# Substitutions in a nanobody directed at the TilS substrate-binding domain

The surface covered by this nanobody (VHH) lay where helices met strands on the substrate-binding domain of Mycobacterium TilS. An alanine and two glycines left backbone accessible at the end of one helix, beside a tryptophan and a patch of strand leucines. All structures and outcomes described here were computed, and none was checked in the laboratory.

Target sequence: MREDTDLIDTIAARALTAAAAGSGLDTAALTALPGPVRRRVIRRWLLAGGATGLTDKQIRGVDALVTDWHGQGGVAVGSASRGQRLFAGRRDCVLSLRLEPVGKPI

Starting nanobody: QVQLQESGGGLVQAGGSLRLSCAASGRTNSTYAMGWFRQAPGKEREFVTAINWISGLTNYADSVKGRFTISRDNAKNTAYLQMNSLKPEDTAVYYCAGRRGTITTDPDEYDYWGQGTQVTVSS

Predicted structure:
Amino acid sequence: MREDTDLIDTIAARALTAAAAGSGLDTAALTALPGPVRRRVIRRWLLAGGATGLTDKQIRGVDALVTDWHGQGGVAVGSASRGQRLFAGRRDCVLSLRLEPVGKPI
Amino acid sequence: QVQLQESGGGLVQAGGSLRLSCAASGRTNSTYAMGWFRQAPGKEREFVTAINWISGLTNYADSVKGRFTISRDNAKNTAYLQMNSLKPEDTAVYYCAGRRGTITTDPDEYDYWGQGTQVTVSS
Repeated sequence: MREDTDLIDTIAARALTAAAAGSGLDTAALTALPGPVRRRVIRRWLLAGGATGLTDKQIRGVDALVTDWHGQGGVAVGSASRGQRLFAGRRDCVLSLRLEPVGKPI
Repeated sequence: QVQLQESGGGLVQAGGSLRLSCAASGRTNSTYAMGWFRQAPGKEREFVTAINWISGLTNYADSVKGRFTISRDNAKNTAYLQMNSLKPEDTAVYYCAGRRGTITTDPDEYDYWGQGTQVTVSS
């Protein structure tokens, strides 16, 4: 229903604001959220950072940096910037999003 | 409720440089893009450059590529525009703008605006 979606979107938008840590997200604030809300916050954050072509697998991969953290590497996501991709990672208790060049030969 | 304040405008000779600043205050934690637009007399406001606050993605208008650089200082909530190799055609009022989404070239999609700072480039 449209009203249920509007409520979840409102909760996710507020949670995104509350979880902000500089340009990143505080993982402790994210851990406190129910899974569906947390993943929508992550999706909103990635989109706000310029990510394109997001898949559920990518969103759940980023979510695993919050819920199943053991020092693993981050998740590459697409961007509108030609020759560059975004990389969602974790350092300590903060998710971050950074540019990486797509350095592939012809 | 975000307030933007530009500074650094002025008069400069062609070939010179200026650095503009845009300081943001208020509820800035949901502002994800900061951009610069300019408006010369009798012309429409045009996109100059923008930076994504989360990722650092940038976009530049073709007319300023290689001469202008946008940057940010997250600790000061400030965006900077370094303008080098200035031309008389760069003369305009420069406006800082903020957006709750990612960067865009469309001024109608920006949510917050500064009051503008005059840049005048004489030959």

Numbering is sequential along each chain rather than by an antibody scheme, and residues belong to the binder unless assigned to the target.

Initially, the second binding loop, CDR2, supplied most of the interface. Its Asn52 and Ser55 hydrogen-bonded to the backbone of target Ala48 and Gly49, respectively, while Ile54 and Leu57 made nonpolar contacts. Asn29 and Tyr32 contributed from CDR1, and Thr102 from CDR3. Each candidate was built from, and compared with, the best design so far, called the incumbent.

## Candidate 1: p.Ile54Met/p.Leu57Asn

These substitutions brought a large predicted loss. Ile54 had rested against target Trp45, Ala48, Gly49 and Leu97, and Leu57 against target Gly50, Leu86 and Leu99. The candidate could not be placed reliably, but a polar asparagine plausibly suited the leucine patch poorly.

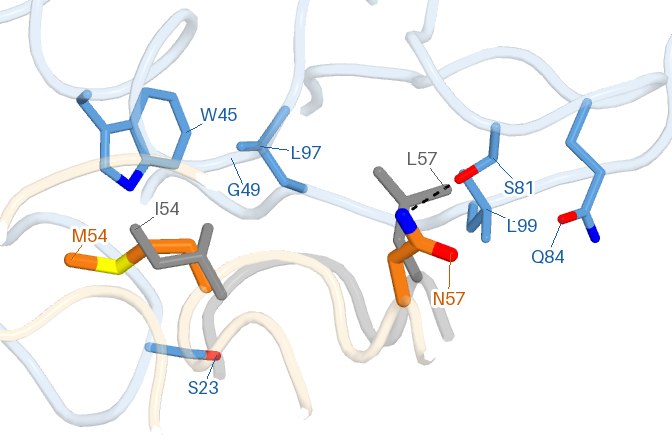
The p.Ile54Met/p.Leu57Asn sites near target Trp45, Leu97 and Leu99, with old side chains gray, new ones orange and target residues blue. Dashes in these pictures mark polar contacts in a single prediction; the text counts only contacts that most of the models share.

## Candidate 2: p.Asn52Tyr/p.Trp53His

By the model, this candidate was far less likely to bind, and its position was uncertain. Trp53 had only grazed target Ser23, whereas Asn52 had bonded to the backbone of target Ala48. A bulky tyrosine probably could not reproduce that compact amide's geometry.

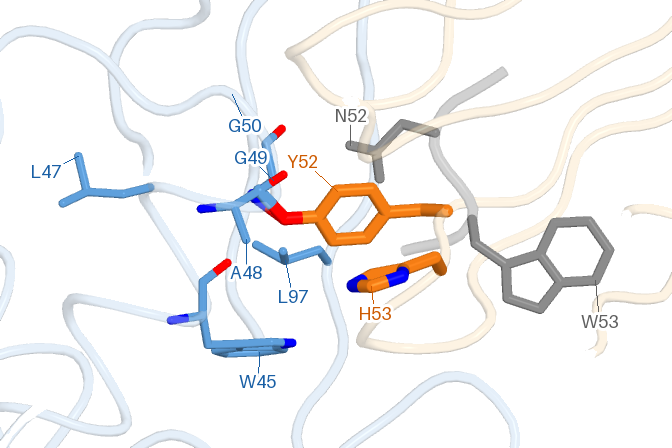
Substitutions p.Asn52Tyr/p.Trp53His beside target Ala48, Gly49 and Gly50.

## Candidate 3: p.Asn29Ser/p.Thr102Gly

The pair was predicted to be very harmful. Asn29 had hydrogen-bonded to the backbone of target Thr17, and Thr102 had covered target Gly50. No dependable structure emerged, though glycine may have both removed that packing and loosened CDR3.

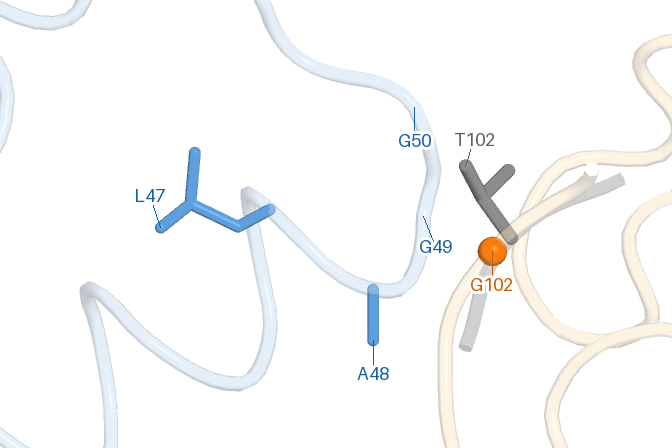
The p.Thr102Gly site with target Leu47 through Gly50.

## Candidate 4: p.Ile54Leu/p.Thr102His

A predicted gain made this candidate the incumbent. Leu54 kept isoleucine's contacts with target Ala48 and Gly49, but exchanged target Trp45 and Leu97 for Ser23. His102 lay against target Gly50, as threonine had. Its flat ring may have covered the glycine better, although neither substitution was tested alone.

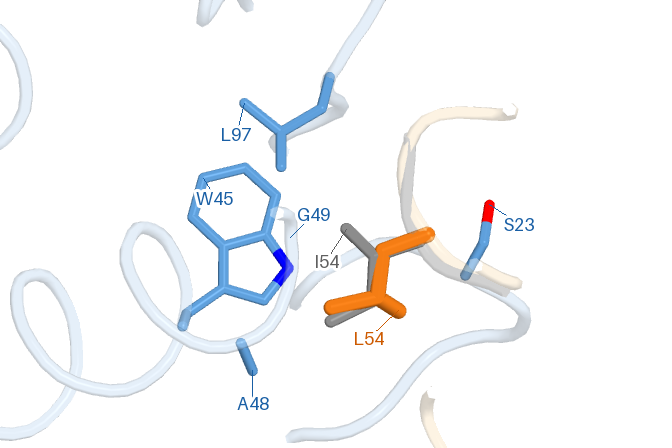
Substitution p.Ile54Leu among target Ser23, Trp45, Ala48, Gly49 and Leu97.

## Candidate 5: p.Asn52Tyr/p.His102Thr

The result was a large predicted loss, with no trustworthy placement. Threonine had already been compatible with packing against target Gly50 in the starting design. Suspicion therefore fell mainly on tyrosine, which again replaced the asparagine bonded to target Ala48.

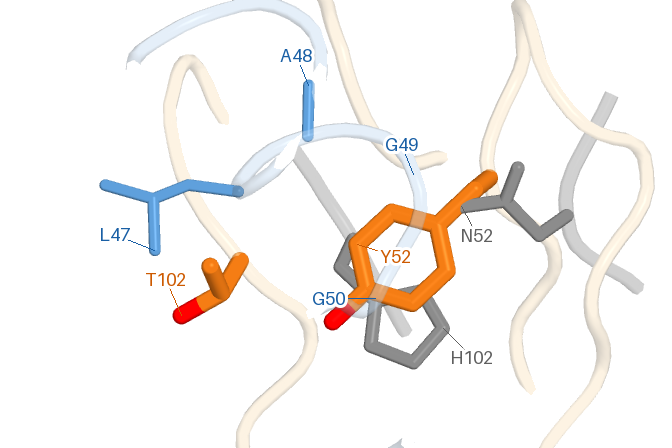
Substitutions p.Asn52Tyr/p.His102Thr near target Leu47 through Gly50.

## Candidate 6: p.Tyr32Trp/p.Leu57Asn

Binding became much less likely in the model, which settled on no clear arrangement. Tryptophan may have crowded target Ala48, where Tyr32 had packed, while Asn57 again offered a polar amide to target Leu86 and Leu99.

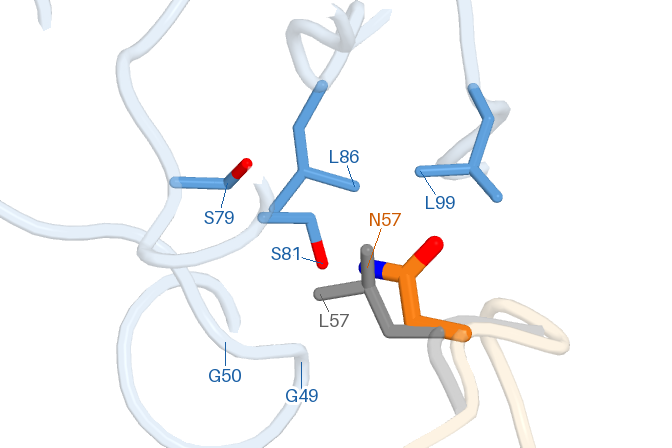
Substitution p.Leu57Asn, overlaid on the earlier design's pose, near target Gly50, Leu86 and Leu99.

## Candidate 7: p.Asn29Ser/p.Leu54Ile

This combination was predicted to be harmless but no better, so the incumbent stayed. Ser29, like the incumbent's asparagine, only brushed target Thr17 and Ala20. Ile54 regained target Trp45 and Leu97 and gave up target Ser23. Either branched side chain seemed acceptable at 54, which pointed indirectly to His102 as the source of the earlier gain.

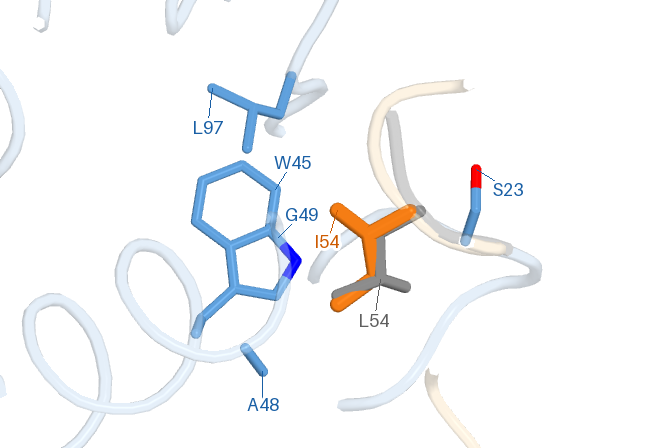
The p.Leu54Ile reversion beside target Ser23, Trp45 and Leu97.

## Candidate 8: p.Asn29Gln/p.Ser55Phe

A steep predicted loss followed, leaving the new contacts unknown. Asn29 had been peripheral, but Ser55 had bonded to the backbone of target Gly49 and nestled against target Leu97. Phenylalanine lacked the hydroxyl and was probably too large for that space.

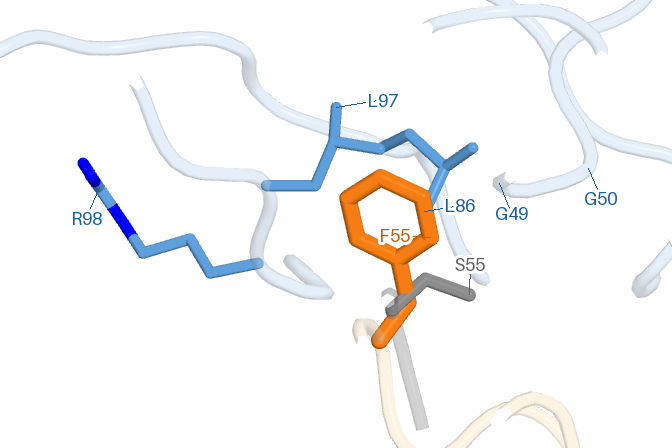
Substitution p.Ser55Phe, superimposed on the earlier pose, with target Gly49, Leu86 and Leu97.

## Candidate 9: p.Trp53Ala/p.Leu54His

Together, these were predicted to be strongly harmful, and no convincing complex formed. Histidine put a polar ring where Leu54 had met target Ser23, Ala48 and Gly49. Trp53 had made little contact, so any cost of alanine may have involved loop shape.

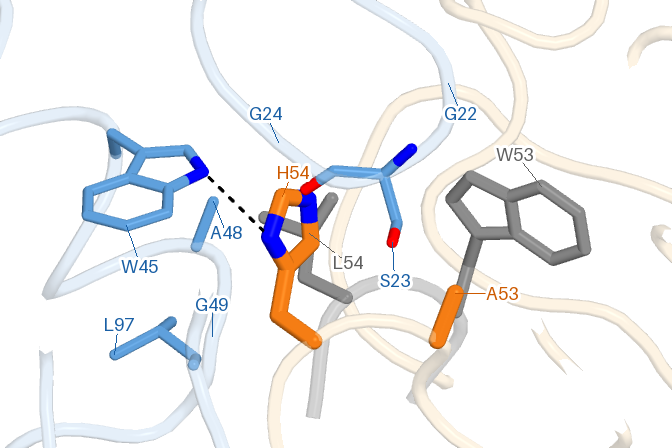
Substitutions p.Trp53Ala/p.Leu54His near target Ser23, Trp45 and Ala48.

## Candidate 10: p.Trp53Tyr/p.His102Glu

The model rated this candidate far less likely to bind and could not position it securely. Tyrosine preserved an aromatic ring at a marginal site near target Ser23. Glutamate replaced the ring against target Gly50 with a negative charge, perhaps unfavorable beside backbone carbonyls.

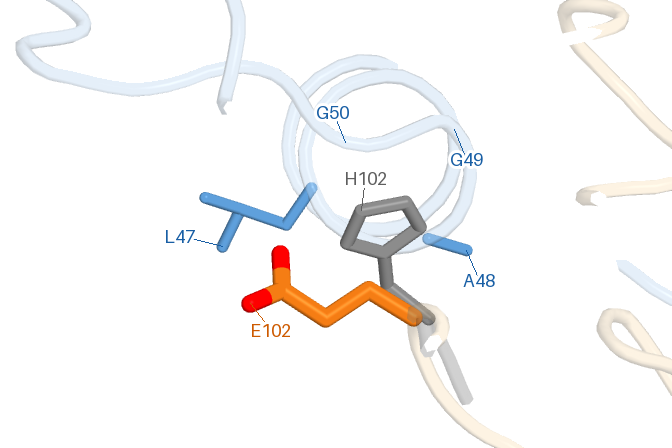
The p.His102Glu site alongside target Leu47 through Gly50.

## Candidate 11: p.Tyr32Leu/p.His102Gly

This pairing produced a large predicted loss without a reliable structure. Tyr32 and His102 had lain against target Ala48 and Gly50, respectively, so removing both rings plausibly uncovered the helix end.

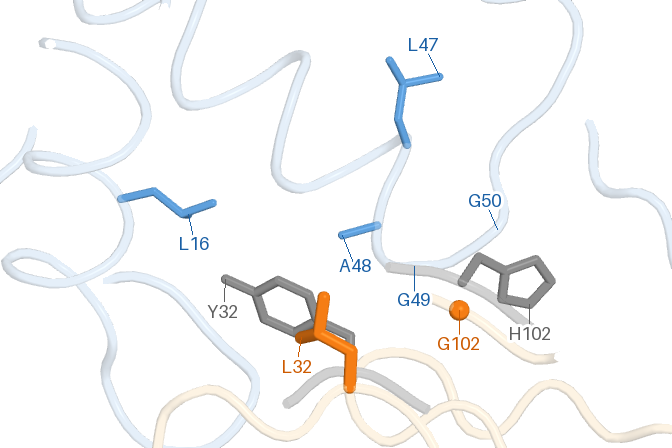
Substitutions p.Tyr32Leu/p.His102Gly with target Leu16, Ala48 and Gly50.

## Candidate 12: p.Ser30His/p.Trp53Leu

These substitutions were predicted to be helpful, and both joined Leu54 and His102 in the new incumbent. Ser30 had scarcely reached target Thr17, whereas the longer His30 hydrogen-bonded to it. Leu53, like tryptophan, only skimmed target Ser23. The new bond offered a likely explanation, although a contribution from leucine could not be excluded.

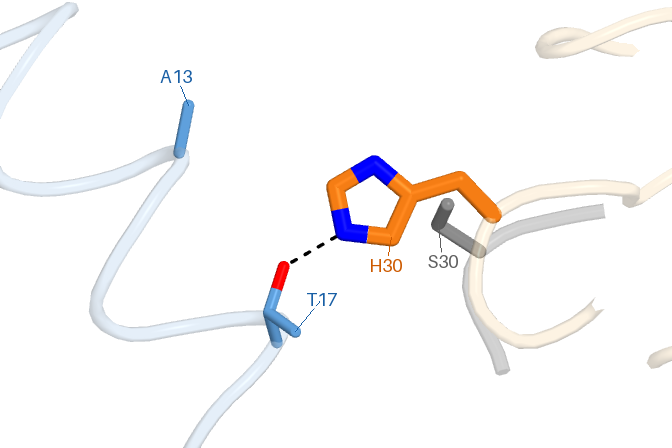
Substitution p.Ser30His beside target Ala13 and Thr17.

## Candidate 13: p.His30Ser/p.Leu57Arg

The predicted loss was large, and the binding geometry unresolved. The reversion removed the histidine bonded to target Thr17. Leu57 had by now contacted target Gly50, Ser79, Gln84, Leu86 and Leu99, a partly nonpolar site where burying charged arginine was probably costly.

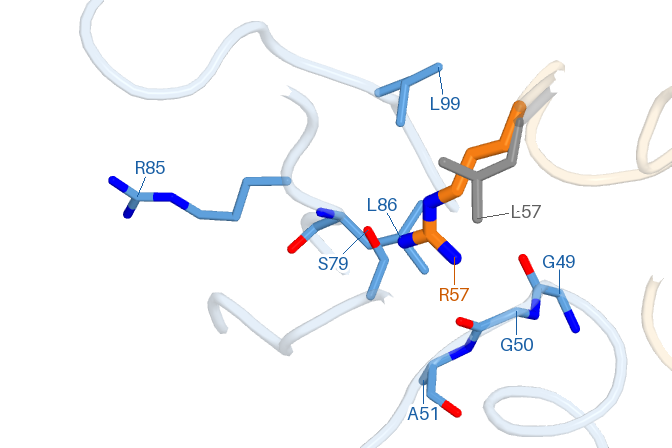
Substitution p.Leu57Arg, laid over the earlier pose, near target Ser79, Leu86 and Leu99.

## Candidate 14: p.Asn29His/p.Thr58Asn

The prediction was essentially unchanged, and neither substitution was kept. His29 packed against target Thr17, which asparagine had only grazed, yet the closer contact brought no evident benefit. Asn58, like threonine, remained at the fringe of target Ser81 and Gln84.

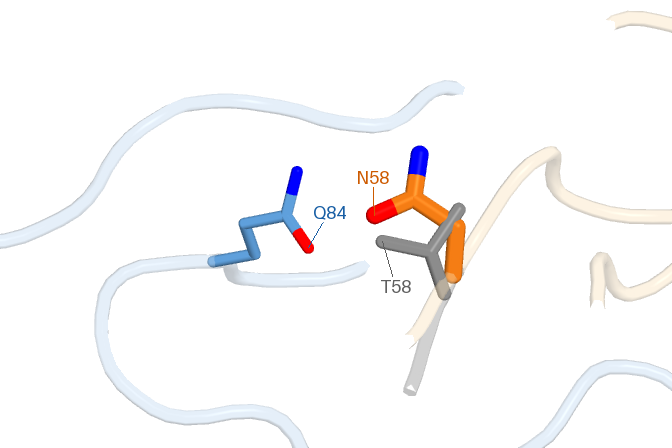
The p.Thr58Asn site next to target Gln84.

## Candidate 15: p.Ser55Pro/p.Gly56Leu

This candidate was much less likely to bind, by the model, and the nanobody shifted. Pro55 packed against target Trp45, Ala48, Gly49 and Leu97 but lacked serine's hydrogen bond. Leu56 met target Ser23, whereas glycine had brushed target Leu99. Leu57 gained target Gly49 and Arg98, and Asn59 bonded to target Gln84.

However, His30 lost its bond to target Thr17, and both Tyr32's packing and Asn52's bond at target Ala48 disappeared. The added contacts apparently could not replace the original hydrogen bonds.

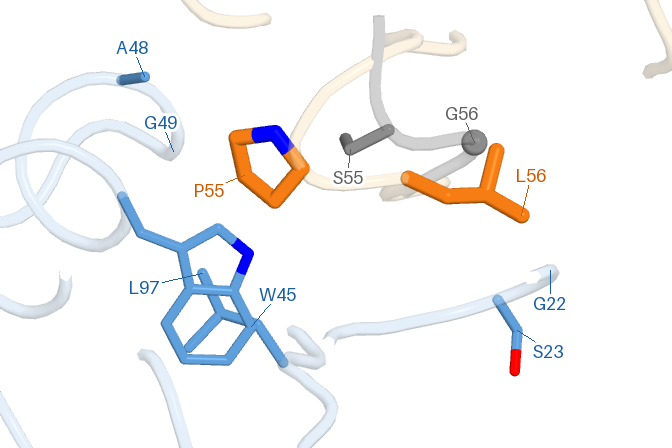
Substitutions p.Ser55Pro/p.Gly56Leu near target Ser23, Trp45 and Gly49, with the old binder superimposed on the new pose.

## Candidate 16: p.Leu53Asn/p.Ser55Asn

The two asparagines were predicted to be very harmful, and gave no dependable placement. Leu53 had hardly engaged target Ser23, making Ser55 the likelier source. Asparagine can form hydrogen bonds, but its extra length may have spoiled the fit to target Gly49.

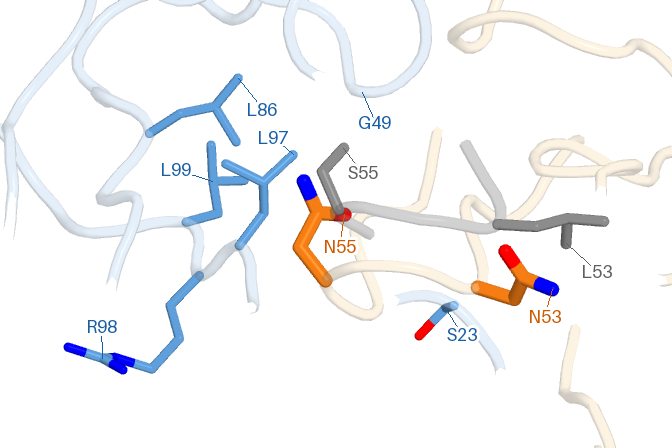
Substitutions p.Leu53Asn/p.Ser55Asn with target Ser23, Gly49 and Leu97.

## Candidate 17: p.His30Ser/p.Ser55Ile

A heavy predicted loss resulted, with the complex poorly defined. The side chains bonded to target Thr17 and Gly49 were replaced together, and branched isoleucine may also have crowded the target backbone.

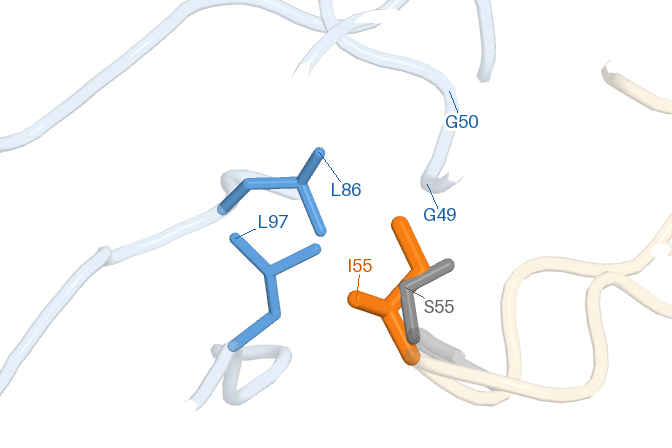
Substitution p.Ser55Ile, placed on the earlier pose, beside target Gly49 and Leu97.

## Candidate 18: p.Tyr32Leu/p.Ser55Tyr

Modelled binding was far less likely, and no orientation was convincing. Leu32 removed the ring against target Ala48. Tyr55 retained a hydroxyl, but presumably held it too far out to reproduce serine's bond to target Gly49.

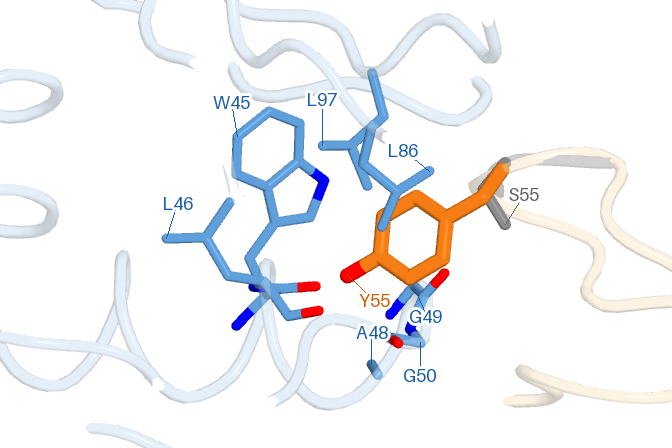
Substitution p.Ser55Tyr, overlaid on the earlier pose, among target Trp45, Gly49 and Leu97.

## Candidate 19: p.Asn52Leu/p.Ser55Met

These changes were predicted to be severely harmful. The new contacts could not be established, but neither nonpolar side chain could be expected to replace the hydrogen bonds to the backbone of target Ala48 and Gly49.

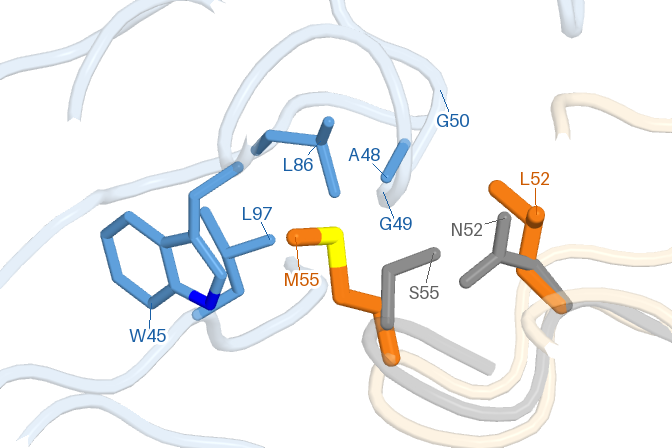
Substitutions p.Asn52Leu/p.Ser55Met, superimposed on the earlier pose, near target Ala48, Gly49 and Leu97.

## The resulting design

Candidate 12 was the best overall, carrying p.Ser30His/p.Trp53Leu/p.Ile54Leu/p.Thr102His. It represented a predicted gain over the start, with moderate confidence in its modelled interface.

Final sequence: QVQLQESGGGLVQAGGSLRLSCAASGRTNHTYAMGWFRQAPGKEREFVTAINLLSGLTNYADSVKGRFTISRDNAKNTAYLQMNSLKPEDTAVYYCAGRRGHITTDPDEYDYWGQGTQVTVSS

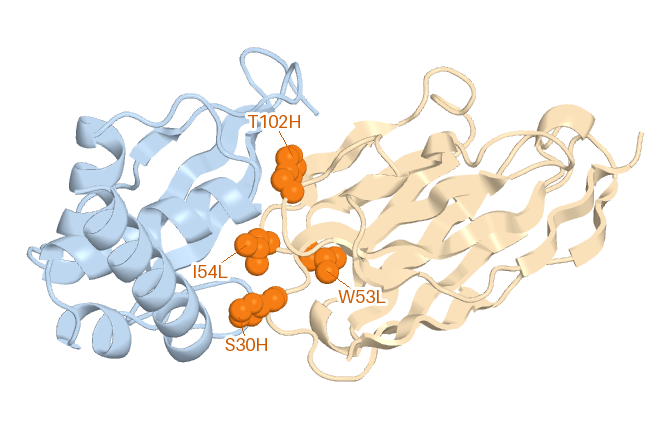
The whole final complex, with the target pale blue, the binder pale orange and side chains differing from the start as orange spheres.

## What this target wants from a binder

Because substitutions came in pairs, preferences at single positions remained inferences. The predictions favored compact polar side chains, Asn52 and Ser55, bonded to the backbone of target Ala48 and Gly49. Around them, they favored leucine or isoleucine at 54, Leu57 on the target's leucine patch, and the rings of Tyr32 and His102 against target Ala48 and Gly50. His30 added a bond to target Thr17, while peripheral positions 29 and 58 tolerated some change. Position 53 accepted leucine, but its sparse contacts explained little.

The predictions argued against enlarging Ser55 or making it proline, exchanging Asn52 for a bulky or nonpolar residue, and putting polar or charged groups at 57. Candidates that replaced Tyr32, or carried histidine at 54 or glycine or glutamate at 102, also fared poorly. Overall, the model favored close hydrogen bonds to the exposed helix end, surrounded by well-fitted packing.